Interviewer: What surface of the target does this binder cover?

Designer: A face of strands, bordered by loops and a helix, on a probable Brix domain-containing ribosomal biogenesis protein from Methanobrevibacter. Every structure and outcome here is a model's prediction, untested by experiment.

Interviewer: The target sequence is: MLISTSRKPSQKTRKFCKNLAHSTGSTSVNRGKMNMRELLLKALELDEFNLAVVNELKGNPSKITFYSNKGEVLLVILIGASLEFEKLNIAPSKLKIVSHVKKLDVLSEILDIELADKAEDNYILISSDDDLVAKINFINKFGDKTNFQINVKKILEGTHE

The 65-residue minibinder starts as: QEEFEELVRELAEFYGLNEKEEEEMKAFIEEALEAAEANFSDKSRLSIILEAADEFMDRLEDERQ

In silico complex, binder last:
Amino acid sequence: MLISTSRKPSQKTRKFCKNLAHSTGSTSVNRGKMNMRELLLKALELDEFNLAVVNELKGNPSKITFYSNKGEVLLVILIGASLEFEKLNIAPSKLKIVSHVKKLDVLSEILDIELADKAEDNYILISSDDDLVAKINFINKFGDKTNFQINVKKILEGTHE
Amino acid sequence: QEEFEELVRELAEFYGLNEKEEEEMKAFIEEALEAAEANFSDKSRLSIILEAADEFMDRLEDERQ
């Protein structure tokens, strides 16, 4: 997947995209002045089939829109994220997703990462929460939860089904 | 139409738009929908709405700077 941003992103948003790229085996690129068509062409040039655009609110990464290679919206989530960056120790080629939130199972297809019922290490955990739609945690290749967490506050209604 | 109005309202709330800015964004999105129809676009209505909203916000933020 290719990851980019709105124009003129904050440093917090740039760090988030770098973390997201490293933790999912995706590629992050600077938006620059590219429009959506140019971003989709960039994704094709880099052999990426899907595009994520991260928008910010008051300098914080706050929305992710996932697009197909044709520019179709696949998913839109409103988020809060940990902004601490650490060495993640993730092996991208061996990632799995363990999902307990059915509406987010589509992330397997978007990210091209296999869904699994269980994993011991090196996986993305999508769990339910009382105050959130979901939490997304990243478990490293040693089985330890990293400090990188994405809180899913809302899925925009026009993005499922 | 109800789904469109609700989505515009949710986007306006997310971006913290005032009533004037919300109406401007809605009009911008409506123009994008009309242009897509006129060009026989195969993009979904939702894709057009969200791309247009993002473009509107990029332009609005440029004007505020």

Is predicted binding worse or better with Lys43 to Gln in a binder loop, plus Glu51 to Val, Asp54 to Gly and Asp58 to Glu in helix 3?

Designer: Worse. Neither the start nor this variant has a reliably modelled position on the target, so contacts cannot say why.

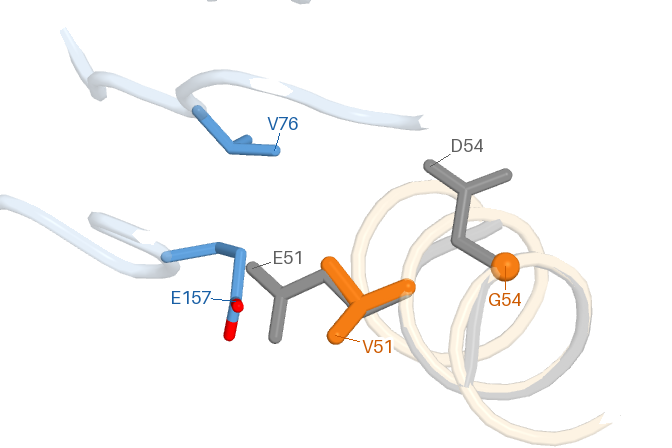
Glu51 to Val and Asp54 to Gly, the old binder overlaid on the new pose, with old side chains gray, new ones orange, and target Val76 and Glu157 blue. In every panel, a dashed line is a polar contact in that particular model; the discussion ignores those that don't recur across predictions.

Interviewer: Where does a variant with Lys43 to Glu, Leu46 to Glu, Leu50 to Tyr and Asp58 to Asn stand?

Designer: Behind the start in predicted binding. Its placement is also uncertain, so no single mutation can be blamed.

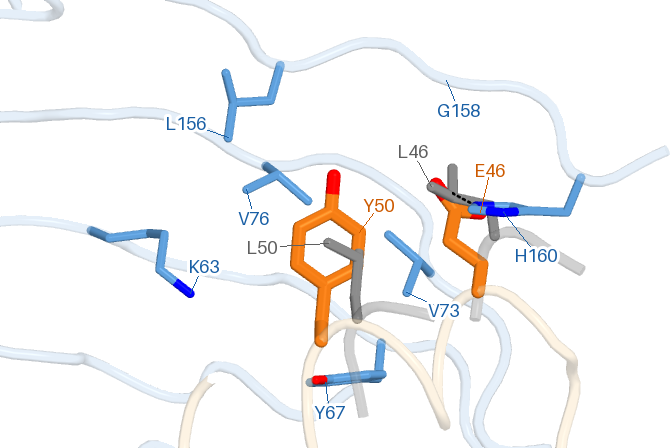
Leu50 to Tyr and Leu46 to Glu, with target residues including Tyr67, Val73 and Val76.

Interviewer: What does Asp54 to Met alone do to the complex?

Designer: It is predicted to weaken it. Helix 3 trades a charge for a hydrophobic chain, but there is still no trustworthy interface to interpret.

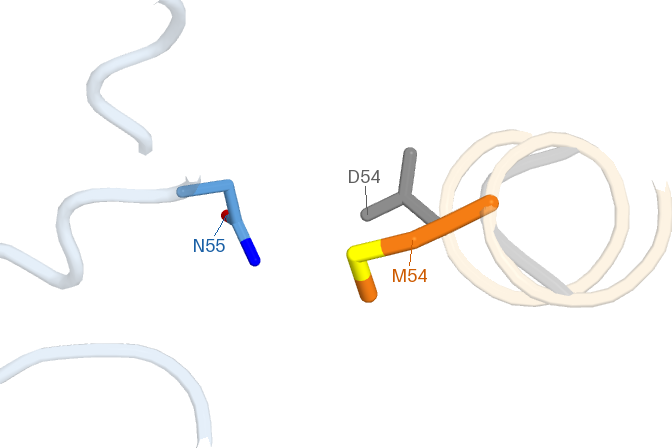
Asp54 to Met, the old binder overlaid on the new pose, with target Asn55.

Interviewer: Claim: Leu50 to Tyr with Asp58 to Glu makes a better binder. Agree?

Designer: Agree, far better by prediction, and it becomes the incumbent. Helix 3 now has a defined position. Tyr50 rests against target Val76 and Glu157 and hydrogen-bonds to the latter, as suits a ring with a polar tip. Glu58 forms a salt bridge with target Arg7 and hydrogen-bonds to its backbone. Each mutation appeared in an earlier losing combination, so context seems to matter, and neither gets sole credit.

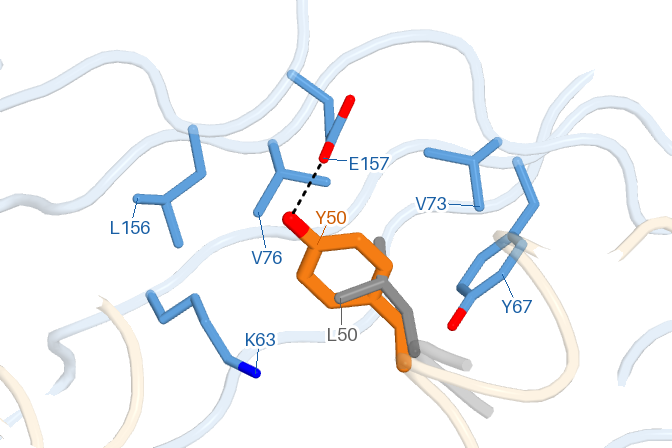
Leu50 to Tyr, with target residues including Val76 and Glu157.

Interviewer: Is binding lost with Ser47 to Tyr, in helix 3?

Designer: No, the model shows a gain, and Tyr47 stays. Serine hydrogen-bonded to the backbone of target Gly71; tyrosine spreads across Met36, Leu40, Tyr67 and Gly71. Covering this largely hydrophobic patch apparently outweighs losing that bond and one from binder Tyr15 to target Lys63.

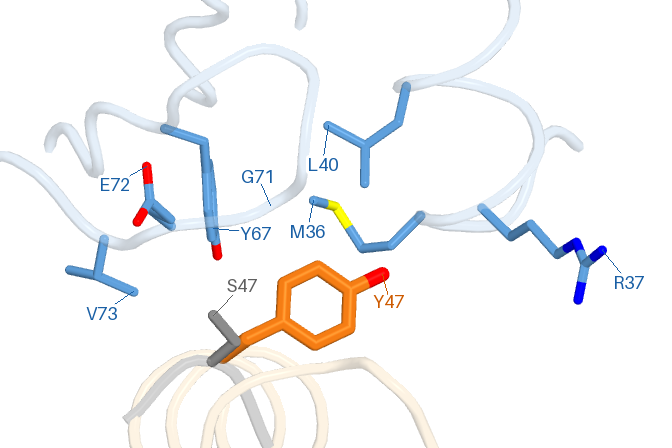
Ser47 to Tyr, with target residues including Met36, Leu40, Tyr67 and Gly71.

Interviewer: Would Asp62 to Asn, late in helix 3, leave it binding any differently?

Designer: Essentially no differently, as modelled, so Asp62 remains. Its salt bridge with target Lys8 dwindles to a glancing contact, and binder Asp54 loses a hydrogen bond to target Asn55. Neither seems to contribute much.

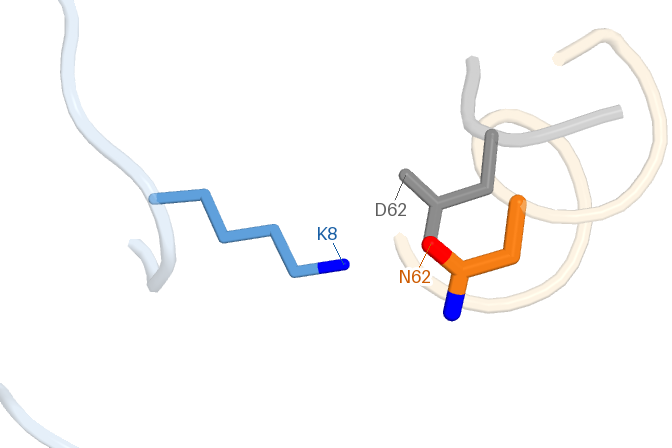
Asp62 to Asn, with target Lys8.

Interviewer: Is binding worse or better with Leu7 to Ile, in helix 1, and Glu51 to Val?

Designer: Better, the prediction says, and both carry forward. Either residue at position 7 only grazes target Glu157. Glu51 lay against target Met36, while valine also meets Tyr67. A nonpolar side chain plausibly suits those neighbours, though the mutations are not separated. Asp54's bond to Asn55 again disappears.

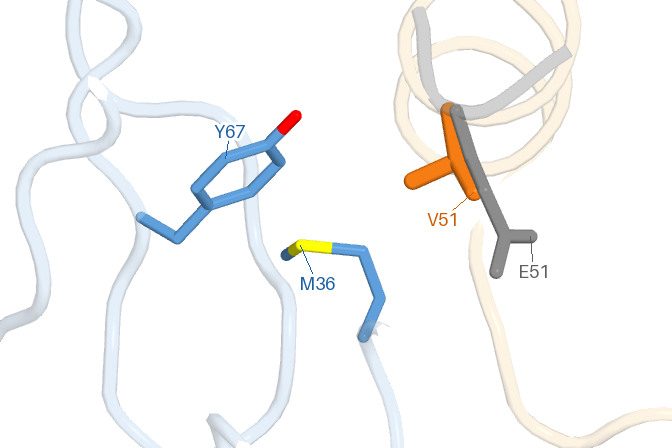
Glu51 to Val, with target Met36 and Tyr67.

Interviewer: Where does Tyr47 to Phe with Glu58 to Gly stand against the incumbent?

Designer: Behind it in computed binding. Phe47 keeps the other contacts but lets go of target Met36. Gly58 gives up Arg7 entirely, and glycine tends to loosen helices. Binder Asp54 also switches its salt bridge from target Lys63 to Arg31. Either mutation could be responsible.

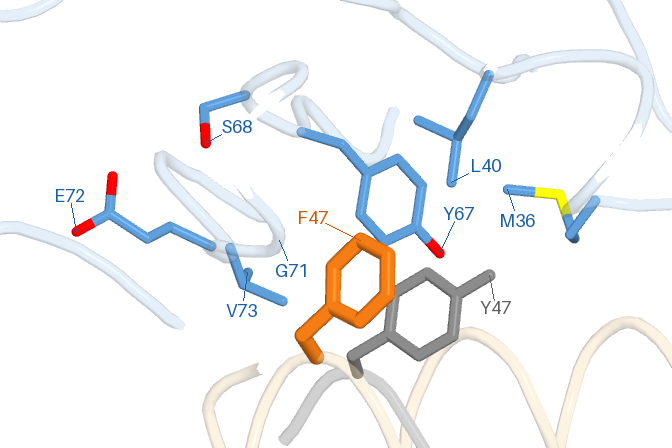
Tyr47 to Phe, with target residues including Met36, Leu40 and Tyr67.

Interviewer: What does Glu61 to Met, in helix 3, do to the complex's strength?

Designer: Nothing notable is predicted, and Glu61 stays. Neither side chain makes lasting contact with the target in this design.

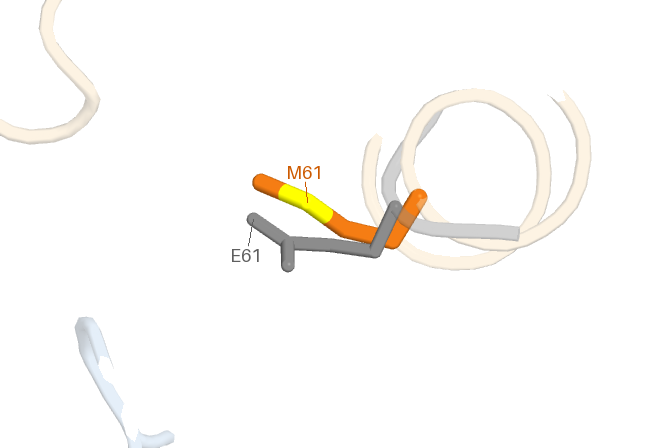
Glu61 to Met, with no target residue near enough to draw.

Interviewer: Claim: Tyr47 to Phe, Ile49 to Thr, Tyr50 to Met and Met57 to Leu, all in helix 3, beat the incumbent. Agree?

Designer: Disagree; expected binding is worse. Phe47 covers the same patch as tyrosine this time, and positions 49 and 57 stay off the target. Met50 keeps Val76 but loses Glu157, hydrogen bond included, which makes it a likely suspect. Other contacts shift too: binder Leu11 and Tyr15 gain some, while Phe14 and Val51 lose some.

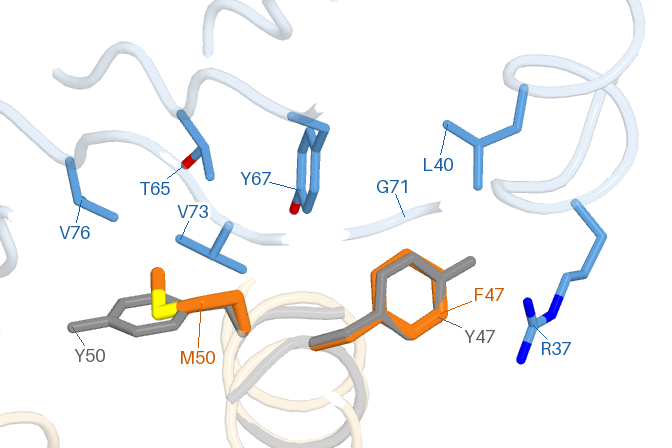
Tyr47 to Phe and Tyr50 to Met, with target residues including Leu40, Tyr67 and Val76.

Interviewer: Is binding lost with Tyr50 to Gln and Glu58 to Asp?

Designer: Yes, predicted binding falls steeply. Gln50 only skims the strand face around target Val76, without the bond to Glu157. Asp58 keeps the charge but hardly reaches Ser6 and Arg7, presumably because it is shorter. Binder Val51 also leaves target Tyr67. The blame cannot be divided.

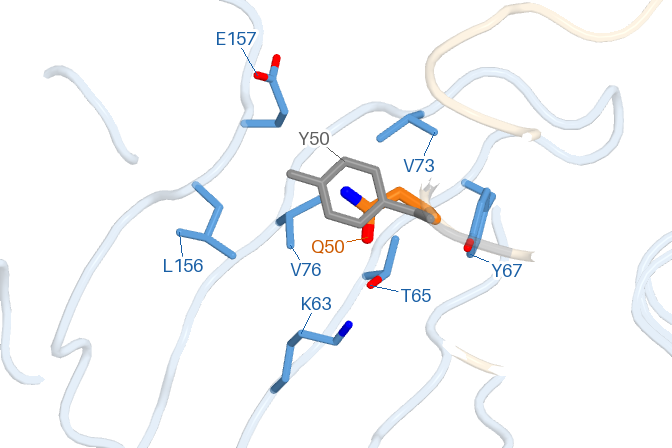
Tyr50 to Gln, with target residues including Val76 and Glu157.

Interviewer: Would Glu6 to Arg in helix 1, Glu22 to Lys and Glu23 to Ala in helix 2, and Met57 to Leu change binding?

Designer: Yes, it is modelled to bind more strongly, and all four are kept. Glu6 had no stable partner; arginine forms a salt bridge with target Glu157 and hydrogen-bonds to the backbone of Leu156. The other three make no lasting contact, so Arg6 is the likeliest contributor, though not isolated. Binder Tyr15 and Glu61 also settle against target Leu57, while Phe14 leaves Lys63 and Glu58 loses its salt bridge.

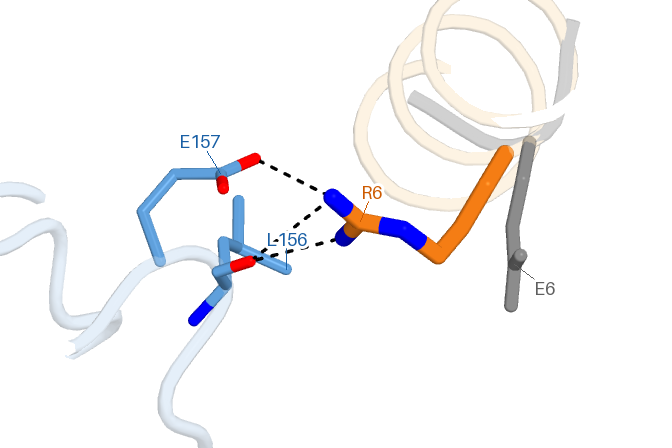
Glu6 to Arg, with target Leu156 and Glu157.

Interviewer: Is binding worse or better with Glu61 to Gln?

Designer: Neither; the prediction is about unchanged, so glutamate remains. It lies against target Leu57 and hydrogen-bonds to the backbone of Lys58. Glutamine bonds to the backbones of Glu56 and Lys58, suggesting that charge is dispensable here.

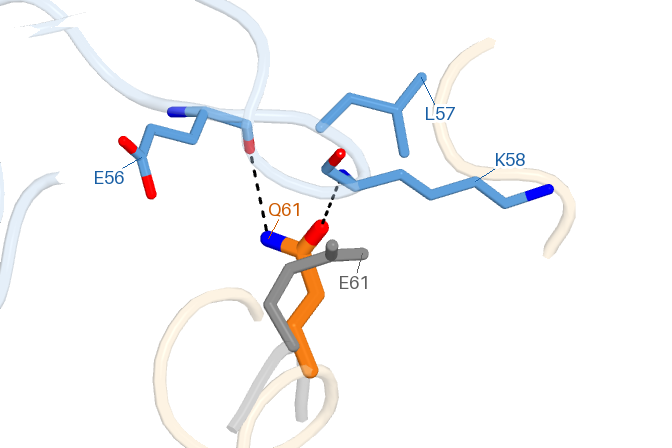
Glu61 to Gln, with target Glu56, Leu57 and Lys58.

Interviewer: Where does Gln65 to Asn, at the binder's tail, stand?

Designer: Level with the incumbent in the model, and it is not adopted. Glutamine only brushes target Gly59, so losing that contact probably costs little.

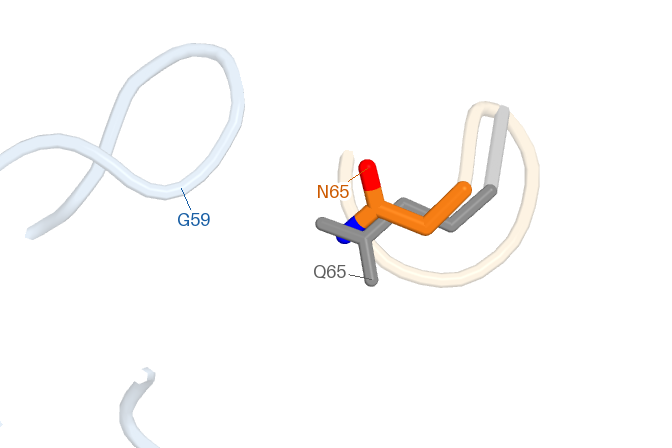
Gln65 to Asn, with target Gly59.

Interviewer: What does Tyr47 to Ile do to the complex?

Designer: It weakens it, by prediction. Isoleucine keeps target Tyr67 and Gly71 but misses Met36 and Leu40, despite which binder Lys43 gains a salt bridge with target Glu72. The patch seems to need a ring's reach as well as hydrophobicity.

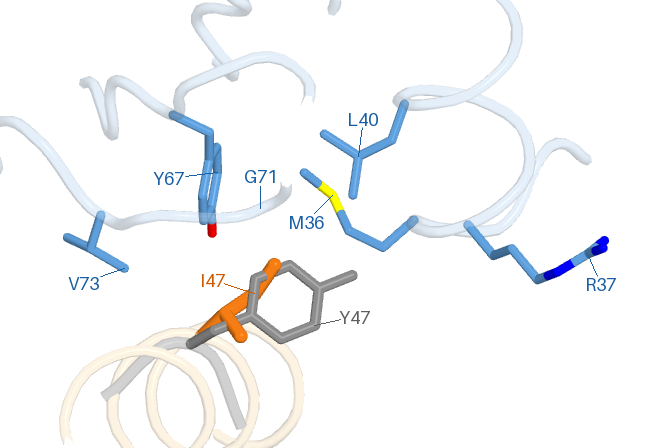
Tyr47 to Ile, with target residues including Met36, Leu40 and Tyr67.

Interviewer: Claim: Leu11 to Met in helix 1, with Val51 to Asn, Asp54 to Pro and Glu58 to Asp, improves on the incumbent. Agree?

Designer: Disagree; predicted binding is far worse. Met11 loosens leucine's hold on target Lys63 and Leu156. Asn51 stays by Met36 but hydrogen-bonds to Tyr67 instead of nestling against it. Pro54 exchanges the Lys63 salt bridge for contact with Asn55, and Asp58 loses Ser6 and Arg7. Proline may distort helix 3, which would fit binder Glu61 detaching too, but no mutation is isolated.

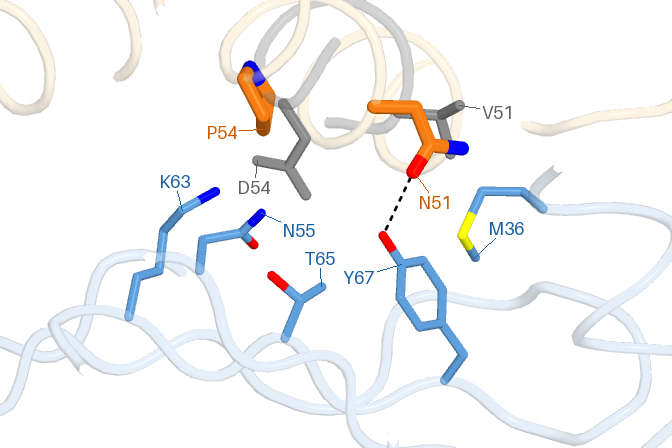
Asp54 to Pro and Val51 to Asn, with target residues including Met36, Asn55, Lys63 and Tyr67.

Interviewer: Which design is best overall?

Designer: The variant that introduces Arg6, with a confidently modelled interface and far better predicted binding than the start. Its sequence is: QEEFERIVRELAEFYGLNEKEKAEMKAFIEEALEAAEANFSDKSRLYIIYVAADEFLERLEDERQ

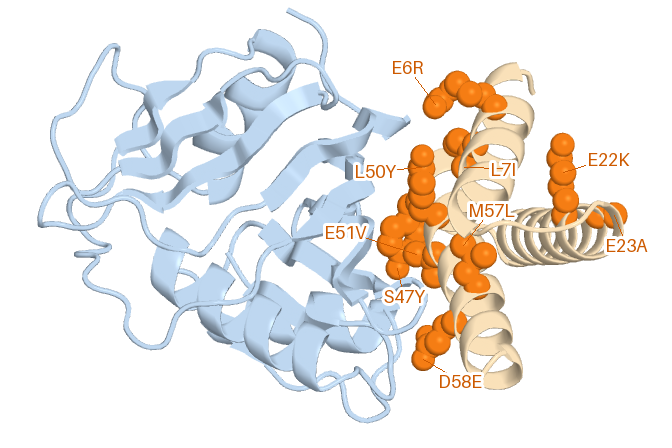
The final complex, target pale blue and binder pale orange, with side chains that differ from the start as orange spheres.

Interviewer: What does this target want from a binder?

Designer: On helix 3, the predictions favor a large aromatic at 47, spanning target Met36, Leu40 and Tyr67, with small, nonpolar Val51 nearby. They favor tyrosine at 50, for Val76 and Glu157, and glutamate at 58, long enough to reach Arg7. Asp54 pairs with target Lys63.

On helix 1, they favor a positive residue at 6, facing target Glu157. Binder Glu10 pairs with Lys154, while Leu11, Phe14 and Tyr15 cover nonpolar surface around Leu156, Leu78 and Leu57, although these are never varied alone.

Positions 61, 62 and 65 tolerate the substitutions tried. The predictions argue against isoleucine at 47 and, from combined mutations only, against losing the ring at 50, shortening 58 or putting proline within helix 3.